# Side-chain changes in a minibinder for MntR

The target is the bacterial transcriptional regulator MntR.

Target sequence: MNNNDFHTFSEYMKKEDNSLTASMEDYLEMIYRLSVNSGFTRIHELSDALNVQPPSATRMVQKLAELHFLKYEKYGVIMLEENGKVMGRSLLKRHNTIEALLRVLGVSEKAVLIETEKMEHTISDETIKCFEKYINFTENNPDIVTKYNAYKSSKT

Starting minibinder: DEERDERQRQLIRFGFRYIYLLLKRGNHRAARRIARAILEFARTTVRNPEMAADAERNARYFLREMQ

Modelled complex:
């Protein structure tokens, strides 16, 4: 029996030093975003959005197809499969949660974009859930946000 | 209206999925008819401008590829 017969997606990602995992996540999230209105995207749209060369995008899309997250079809059409849609939706929600937290804390818009990209591939699901709960709490208790903003201003 | 936009989005998604299935069967004539129908729907009926532009761009893409 080959020693790789029992490899899982998770084991593969650990072997590739998480940087490959982050790249796959960026692709799935972007494909989900680009597919929102028509239900598909194309290699050239994807490569432009990720600022990568089309051959690089094709190679990664082929890997994701082998892992059954999407179908890569004739005419350069990319269609997410159900597990790809679930993963892409989850990754987008994670991205938006981190951005929302940073904005509530008063991080500048420029830094929000940069810091979200650094955080979204490394922060645990437990931490993201805590971020979500805090955001919901502030939305339901706007006086807390007012008090926090007053506290920040009082140190000047 | 948000509910109208969602209904129109689902019709667009369904239409493009149907084009894809027709192309897999080699039925380019039917696929062209559906692509033209999506194009007309996007130009005359879709209220959300970004959704309309996206649907029109993608319908025109398929029409070029099926010539």
């Amino acid at each position: 029996m080959n020693n790789n017969d029992f490899h899982t997606f998770s084991e593969y990602m650990k072997k590739e030093d998480n940087s490959l995992t982050a790249s796959m996540e960026d692709y799935l999230e972007m494909i989900y975003r680009l597919s929102v209105n028509s239900g598909f995207t194309r290699i050239h749209e994807l490569s432009d959005a990720l600022n990568v060369q089309p051959p690089s995008a094709t190679r990664m899309v082929q890997k994701l197809a082998e892992l059954h997250f999407l179908k890569y079809e004739k005419y350069g059409v990319i269609m997410l499969e159900e597990n790809g849609k679930v993963m892409g939706r989850s990754l987008l929600k994670r991205h938006n949660t981190i951005e929302a937290l940073l904005r509530v804390l008063g991080v500048s818009e420029k830094a929000v974009l940069i810091e979200t990209e650094k955080m979204e591939h490394t922060i645990s699901d437990e931490t993201i859930k805590c971020f979500e709960k805090y955001i919901n709490f502030t939305e339901n208790n706007p006086d807390i946000v007012t008090k926090y903003n007053a506290y920040k201003s009082s140190k000047t | 209206d948000e509910e109208r936009d969602e209904r129109q989005r689902q019709l667009i998604r369904f239409g493009f999925r149907y084009i894809y299935l027709l192309l897999k069967r080699g039925n380019h004539r039917a696929a062209r008819r559906i692509a033209r129908a999506i194009l007309e729907f996007a130009r005359t009926t879709v209220r959300n401008p970004e959704m309309a532009a996206d649907a029109e761009r993608n319908a025109r893409y398929f029409l070029r590829e099926m010539q």

All structures here are computer models, and every effect on binding was predicted from them rather than measured.

## Around target Y75 and N37

The first design combined Y20R in binder helix 1 with Y61H in helix 3, and predicted affinity fell. Y20 had hydrogen-bonded to target E73 and rested against M79, while Y61 had lain against target R42 and Y75 and hydrogen-bonded to the Y75 backbone. The variant could not be placed reliably, so its contacts are unknown. The starting sequence remained the working design.

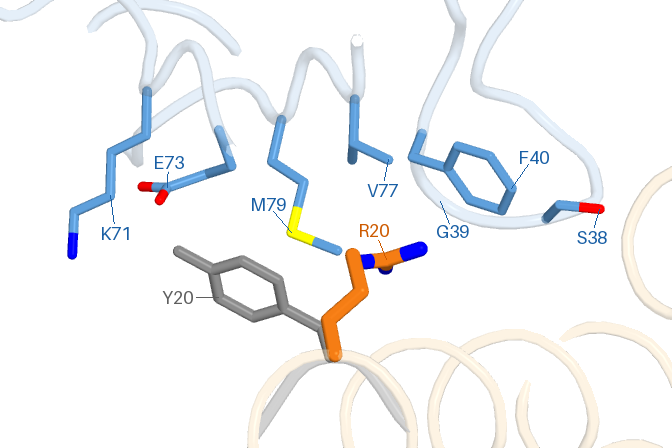
Y20R overlaid on the earlier pose near target F40, E73, V77 and M79, with the old side chain gray, the new one orange and target residues blue. Throughout, dashed lines are the polar contacts of just the one model drawn; only those that persist from model to model count as bonds in the text.

With Y20S and Y61W at the same positions, the modelled interface deteriorated sharply. No dependable pose emerged. Serine is probably too short to reach target M79, and tryptophan may have been awkward in the space tyrosine filled. Both changes were dropped.

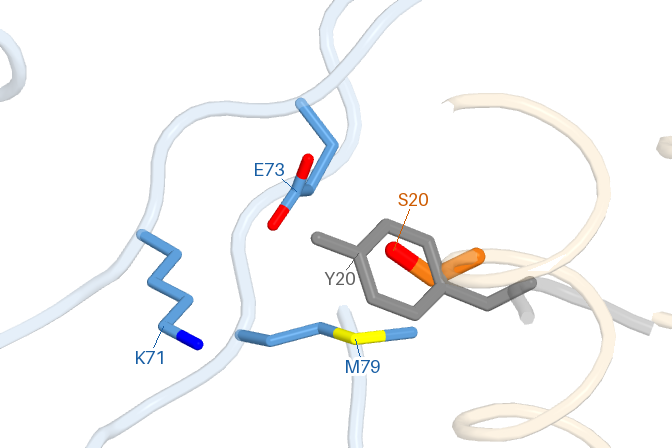
Y20S beside target K71, E73 and M79.

Pairing R9M in helix 1 with D54E in helix 3 sent computed binding far down. Binder R9 and D54 had both touched target N37, with R9 hydrogen-bonding to it and D54 to neighboring S38. The new arrangement was uncertain, but methionine cannot donate arginine's hydrogen bonds, and glutamate carries its charge farther out than aspartate. Either could have upset the fit, and neither was kept.

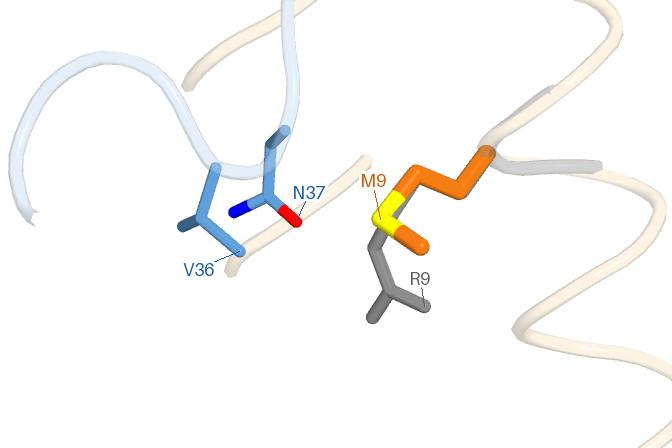
R9M laid onto the earlier pose, near target V36 and N37.

Next came L23I in helix 1 and M66L in the binder's C-terminal tail, and predicted affinity rose. I23 leaned on target Y75 as leucine had, and L66 reached that same ring, whereas M66 had made no lasting contact. Extra nonpolar cover for the tyrosine is a plausible explanation, although the changes were not tested separately. Both entered the working design.

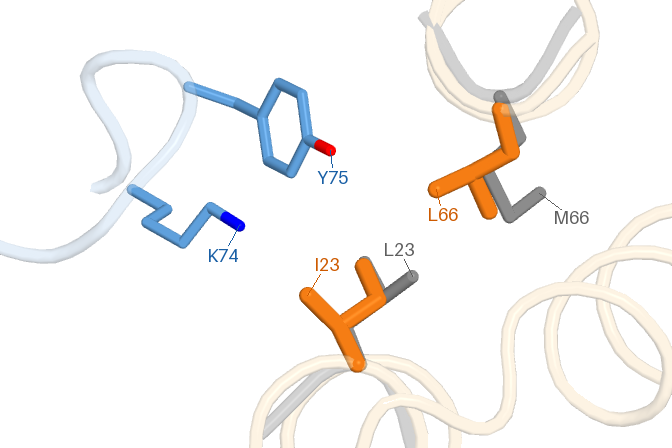
L23I and M66L with target K74 and Y75.

## The target segment from V36 to R42

R9K and F16L, both in helix 1, were together computed to be strongly unfavorable. Binder R9 had touched target V36 and hydrogen-bonded to N37, and F16 had lain across S38 and F40. The variant's placement was unclear. Lysine retains the charge without arginine's broad hydrogen-bonding head, and leucine is nonpolar without a flat ring, so shape may have mattered at either site. The working design was unchanged.

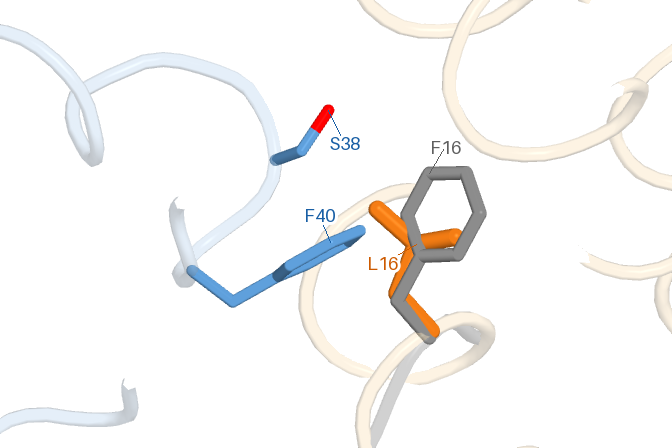
F16L superimposed on the earlier pose, with target S38 and F40.

Predicted affinity was also much lower with E50D and N58V in helix 3. Binder E50 had only grazed target N37, but N58 had hydrogen-bonded to S38 and R42 while touching F40. Valine cannot form those side-chain bonds and is less suited to a helix. That makes N58V the likelier cause, though the changes came together and yielded no trustworthy pose. Both were discarded.

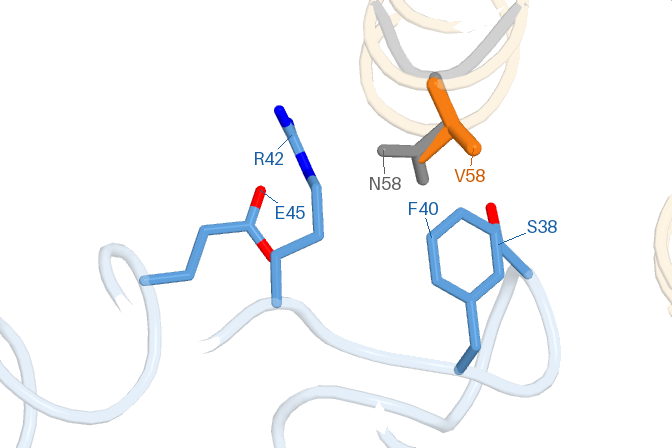
N58V placed on the earlier pose among target S38, F40, R42 and E45.

The single change R57D, also in helix 3, improved the modelled interface. The arginine had made only glancing contact with target R42 and E45, whereas the aspartate formed a salt bridge with R42. The gain probably came from replacing a positive charge near R42 with a complementary negative one. D57 was carried forward.

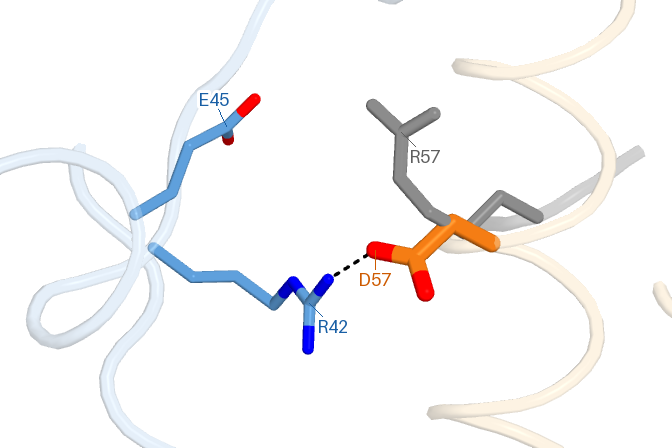
R57D beside target R42 and E45.

When F16M was combined with L66T, computed binding dropped steeply. The model did not settle on a reliable complex. Methionine took away the binder ring that had met target S38 and F40, and threonine offered a smaller, more polar surface than the leucine beside Y75. Either loss of packing could have contributed, so the result is ambiguous about each position. F16 and L66 stayed.

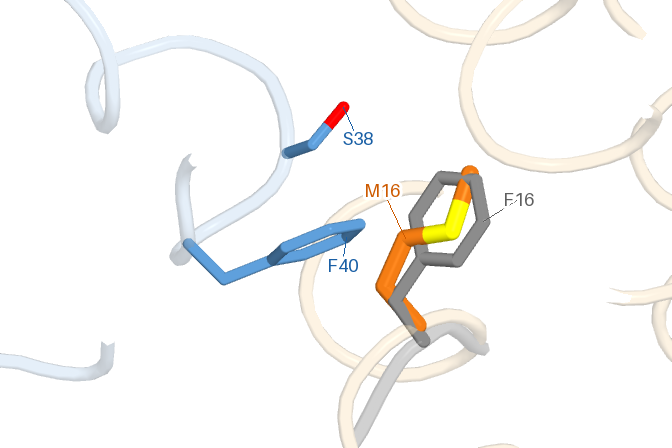
F16M overlaid on the earlier pose near target S38 and F40.

A design carrying R13Y in helix 1 and M51F in helix 3 had far lower predicted affinity. Binder R13 had run along target S38 and G39 and hydrogen-bonded to the V36 backbone, while M51 had rested on N37. The new contacts could not be established. Rigid rings may follow this loop less well than the flexible side chains they replaced. Neither change was retained.

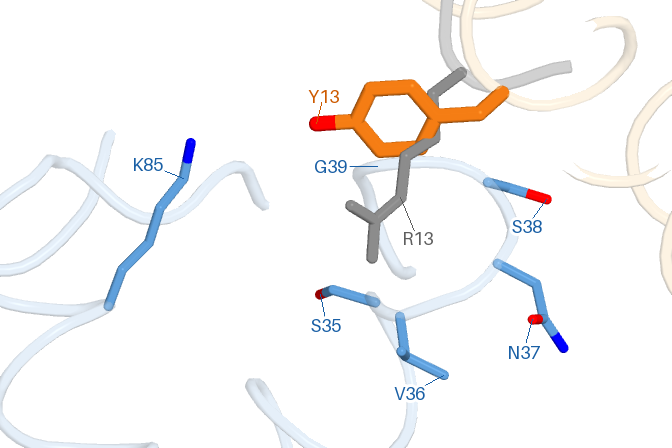
R13Y near target S35 to G39 and K85.

On its own, R9G made the modelled interface deteriorate severely. Glycine removed the side chain that had touched and hydrogen-bonded to target N37, and no convincing pose remained. This result tied a large loss directly to binder position 9, in keeping with the earlier methionine and lysine designs. Glycine also tends to loosen helices, so the lost contact may not have been the whole cause. R9 was kept.

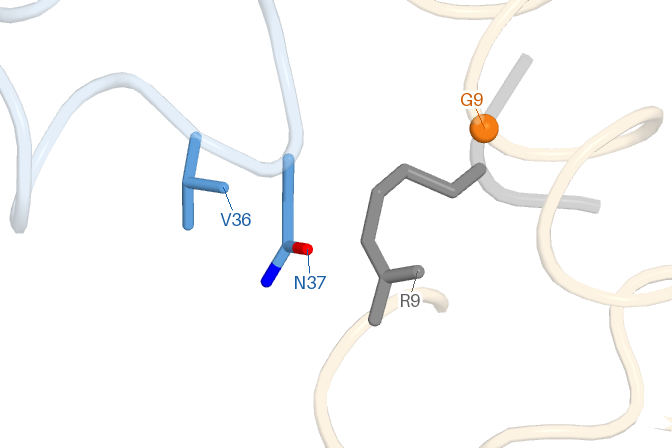
R9G next to target V36 and N37.

R13E with M51S was computed to be highly unfavorable, and the binder's position was again uncertain. Glutamate cannot donate a hydrogen bond to a backbone carbonyl, as R13 presumably did at target V36. Serine would also cover less of target N37 than methionine had. Their separate effects are unknown, and the working design stayed as it was.

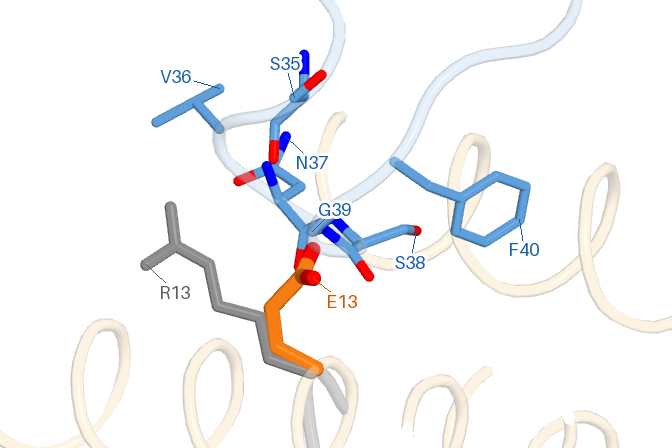
R13E laid onto the earlier pose alongside target S35 to F40.

## Along binder helix 1

With Q8H and Y20F, both in helix 1, predicted affinity went up. Position 8 had no persistent target contact before or after. F20 gave up tyrosine's hydrogen bond to target E73 and sat against F40, V77 and M79, while binder R9 gained a hydrogen bond to the V36 backbone.

A plain ring on this nonpolar patch is the likelier source of the gain, though Y20F was never tested alone. That reading also fits the arginine and serine designs, which both lacked a ring here. Q8H and Y20F joined the working design.

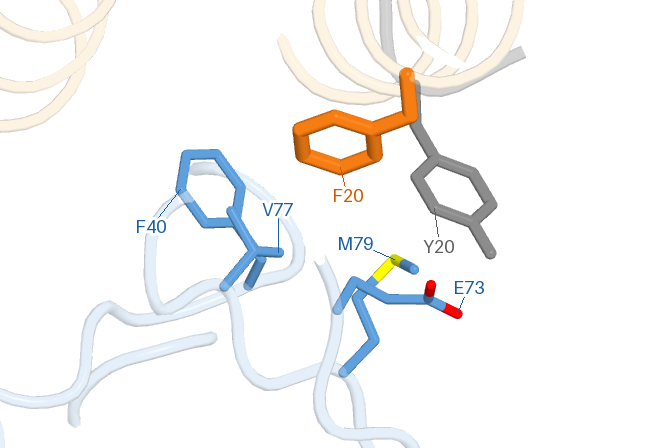
Y20F with target F40, E73, V77 and M79.

E2A, at the start of helix 1, and N48D, in the loop before helix 3, left predicted affinity about the same. Neither binder position engaged the target consistently with its old or new side chain, which probably explains the indifference. The changes were not adopted.

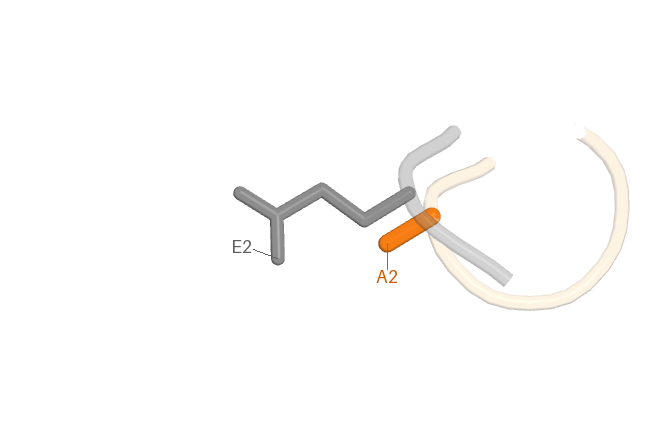
E2A, with no target residue near enough to be drawn.

Computed binding likewise held level with I19M in helix 1. Neither side chain stayed in contact with MntR, but there were shifts elsewhere. Binder F62 gained contact with target Y75 as Y61 lost its packing there, R9 lost its bond to the V36 backbone, and R64 moved away from the like-charged target R42. These effects may have offset one another. I19 remained in the working design.

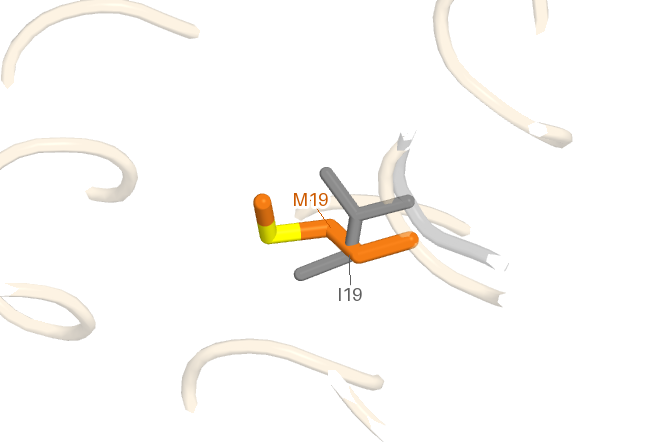
I19M, with no target residue within drawing range.

Combining R13H in helix 1 with E65Y in helix 3 lowered predicted affinity greatly. Local contacts did not explain this: H13 kept the contacts with target V36, S38 and G39 and added a hydrogen bond to the G39 backbone, while Y65 touched Y75 as glutamate had. Binder R9, however, lost both its hydrogen bond and its packing with target N37. That indirect loss may have mattered, given the R9G result, and it shows why a new bond must be judged alongside the whole interface. Both changes were set aside.

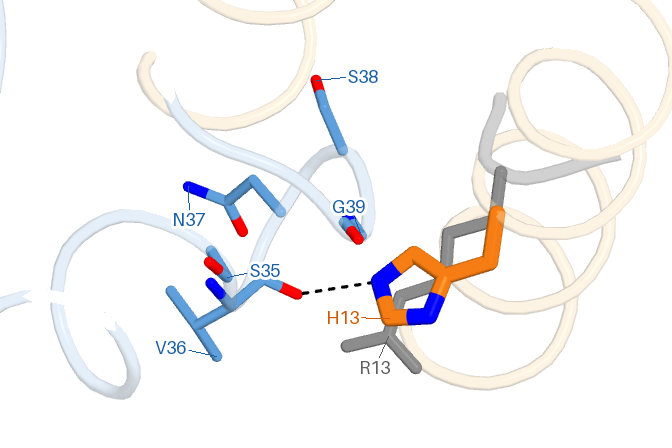
R13H beside target S35, V36, N37, S38 and G39.

With R13K and F16M together in helix 1, the modelled interface deteriorated markedly, leaving no credible pose. Lysine preserved the charge of R13 but perhaps not its fit along target V36, S38 and G39. Methionine again removed the ring facing S38 and F40. Neither change could be singled out, and neither was kept.

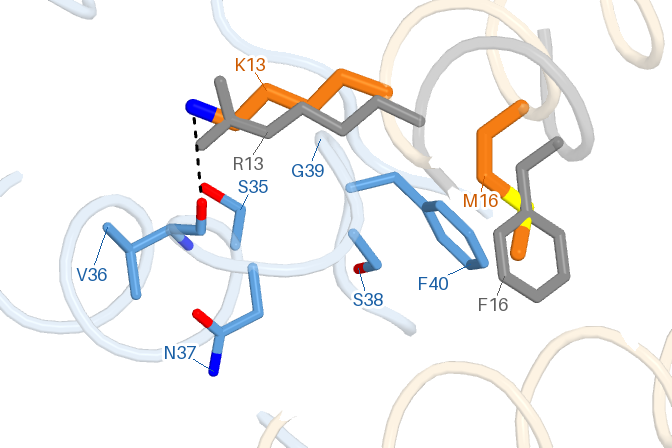
R13K and F16M with target residues S35 to F40.

## The assembled interface

The best design overall carried Q8H, Y20F, L23I, R57D and M66L. Its predicted affinity was much higher than that of the starting minibinder, and its interface was modelled with confidence.

Final minibinder: DEERDERHRQLIRFGFRYIFLLIKRGNHRAARRIARAILEFARTTVRNPEMAADAEDNARYFLRELQ

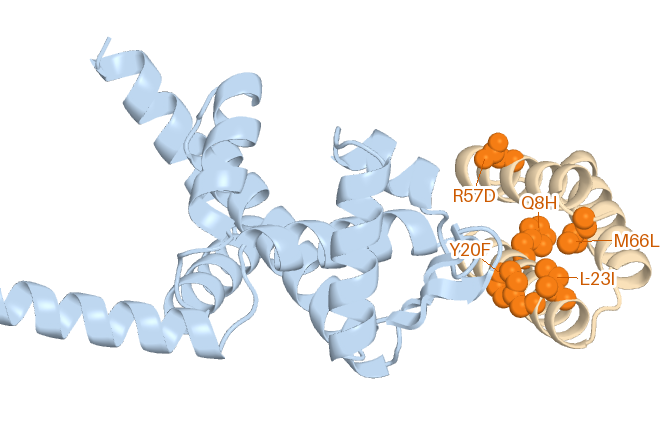
The final complex, with MntR pale blue, the binder pale orange and the side chains that differ from the start shown as orange spheres.

Along target V36 to G39, the predictions favor well-placed hydrogen-bonding side chains. Binder R9 and R13 reached the V36 backbone, R9 also bonded to N37, and D54 and N58 bonded to S38, with M51 covering N37. The evidence is most direct for R9, since the others were changed only in pairs.

Against target F40, V77 and M79, the predictions favor a nonpolar aromatic surface, supplied by binder F16, F20 and F62. Around target Y75, they favor close packing from I23, Y61, E65 and L66, with Y61 also bonding to the backbone. Target R42 is best met by an acidic side chain at binder position 57, alongside the hydrogen bond from N58.

The models argue against removing the R9 side chain or placing arginine at position 57. More tentatively, they argue against losing the rings at 16 and 20 or the polar group at 58, and against replacing R9 or R13 even with lysine, since every design that did so was predicted to bind less well.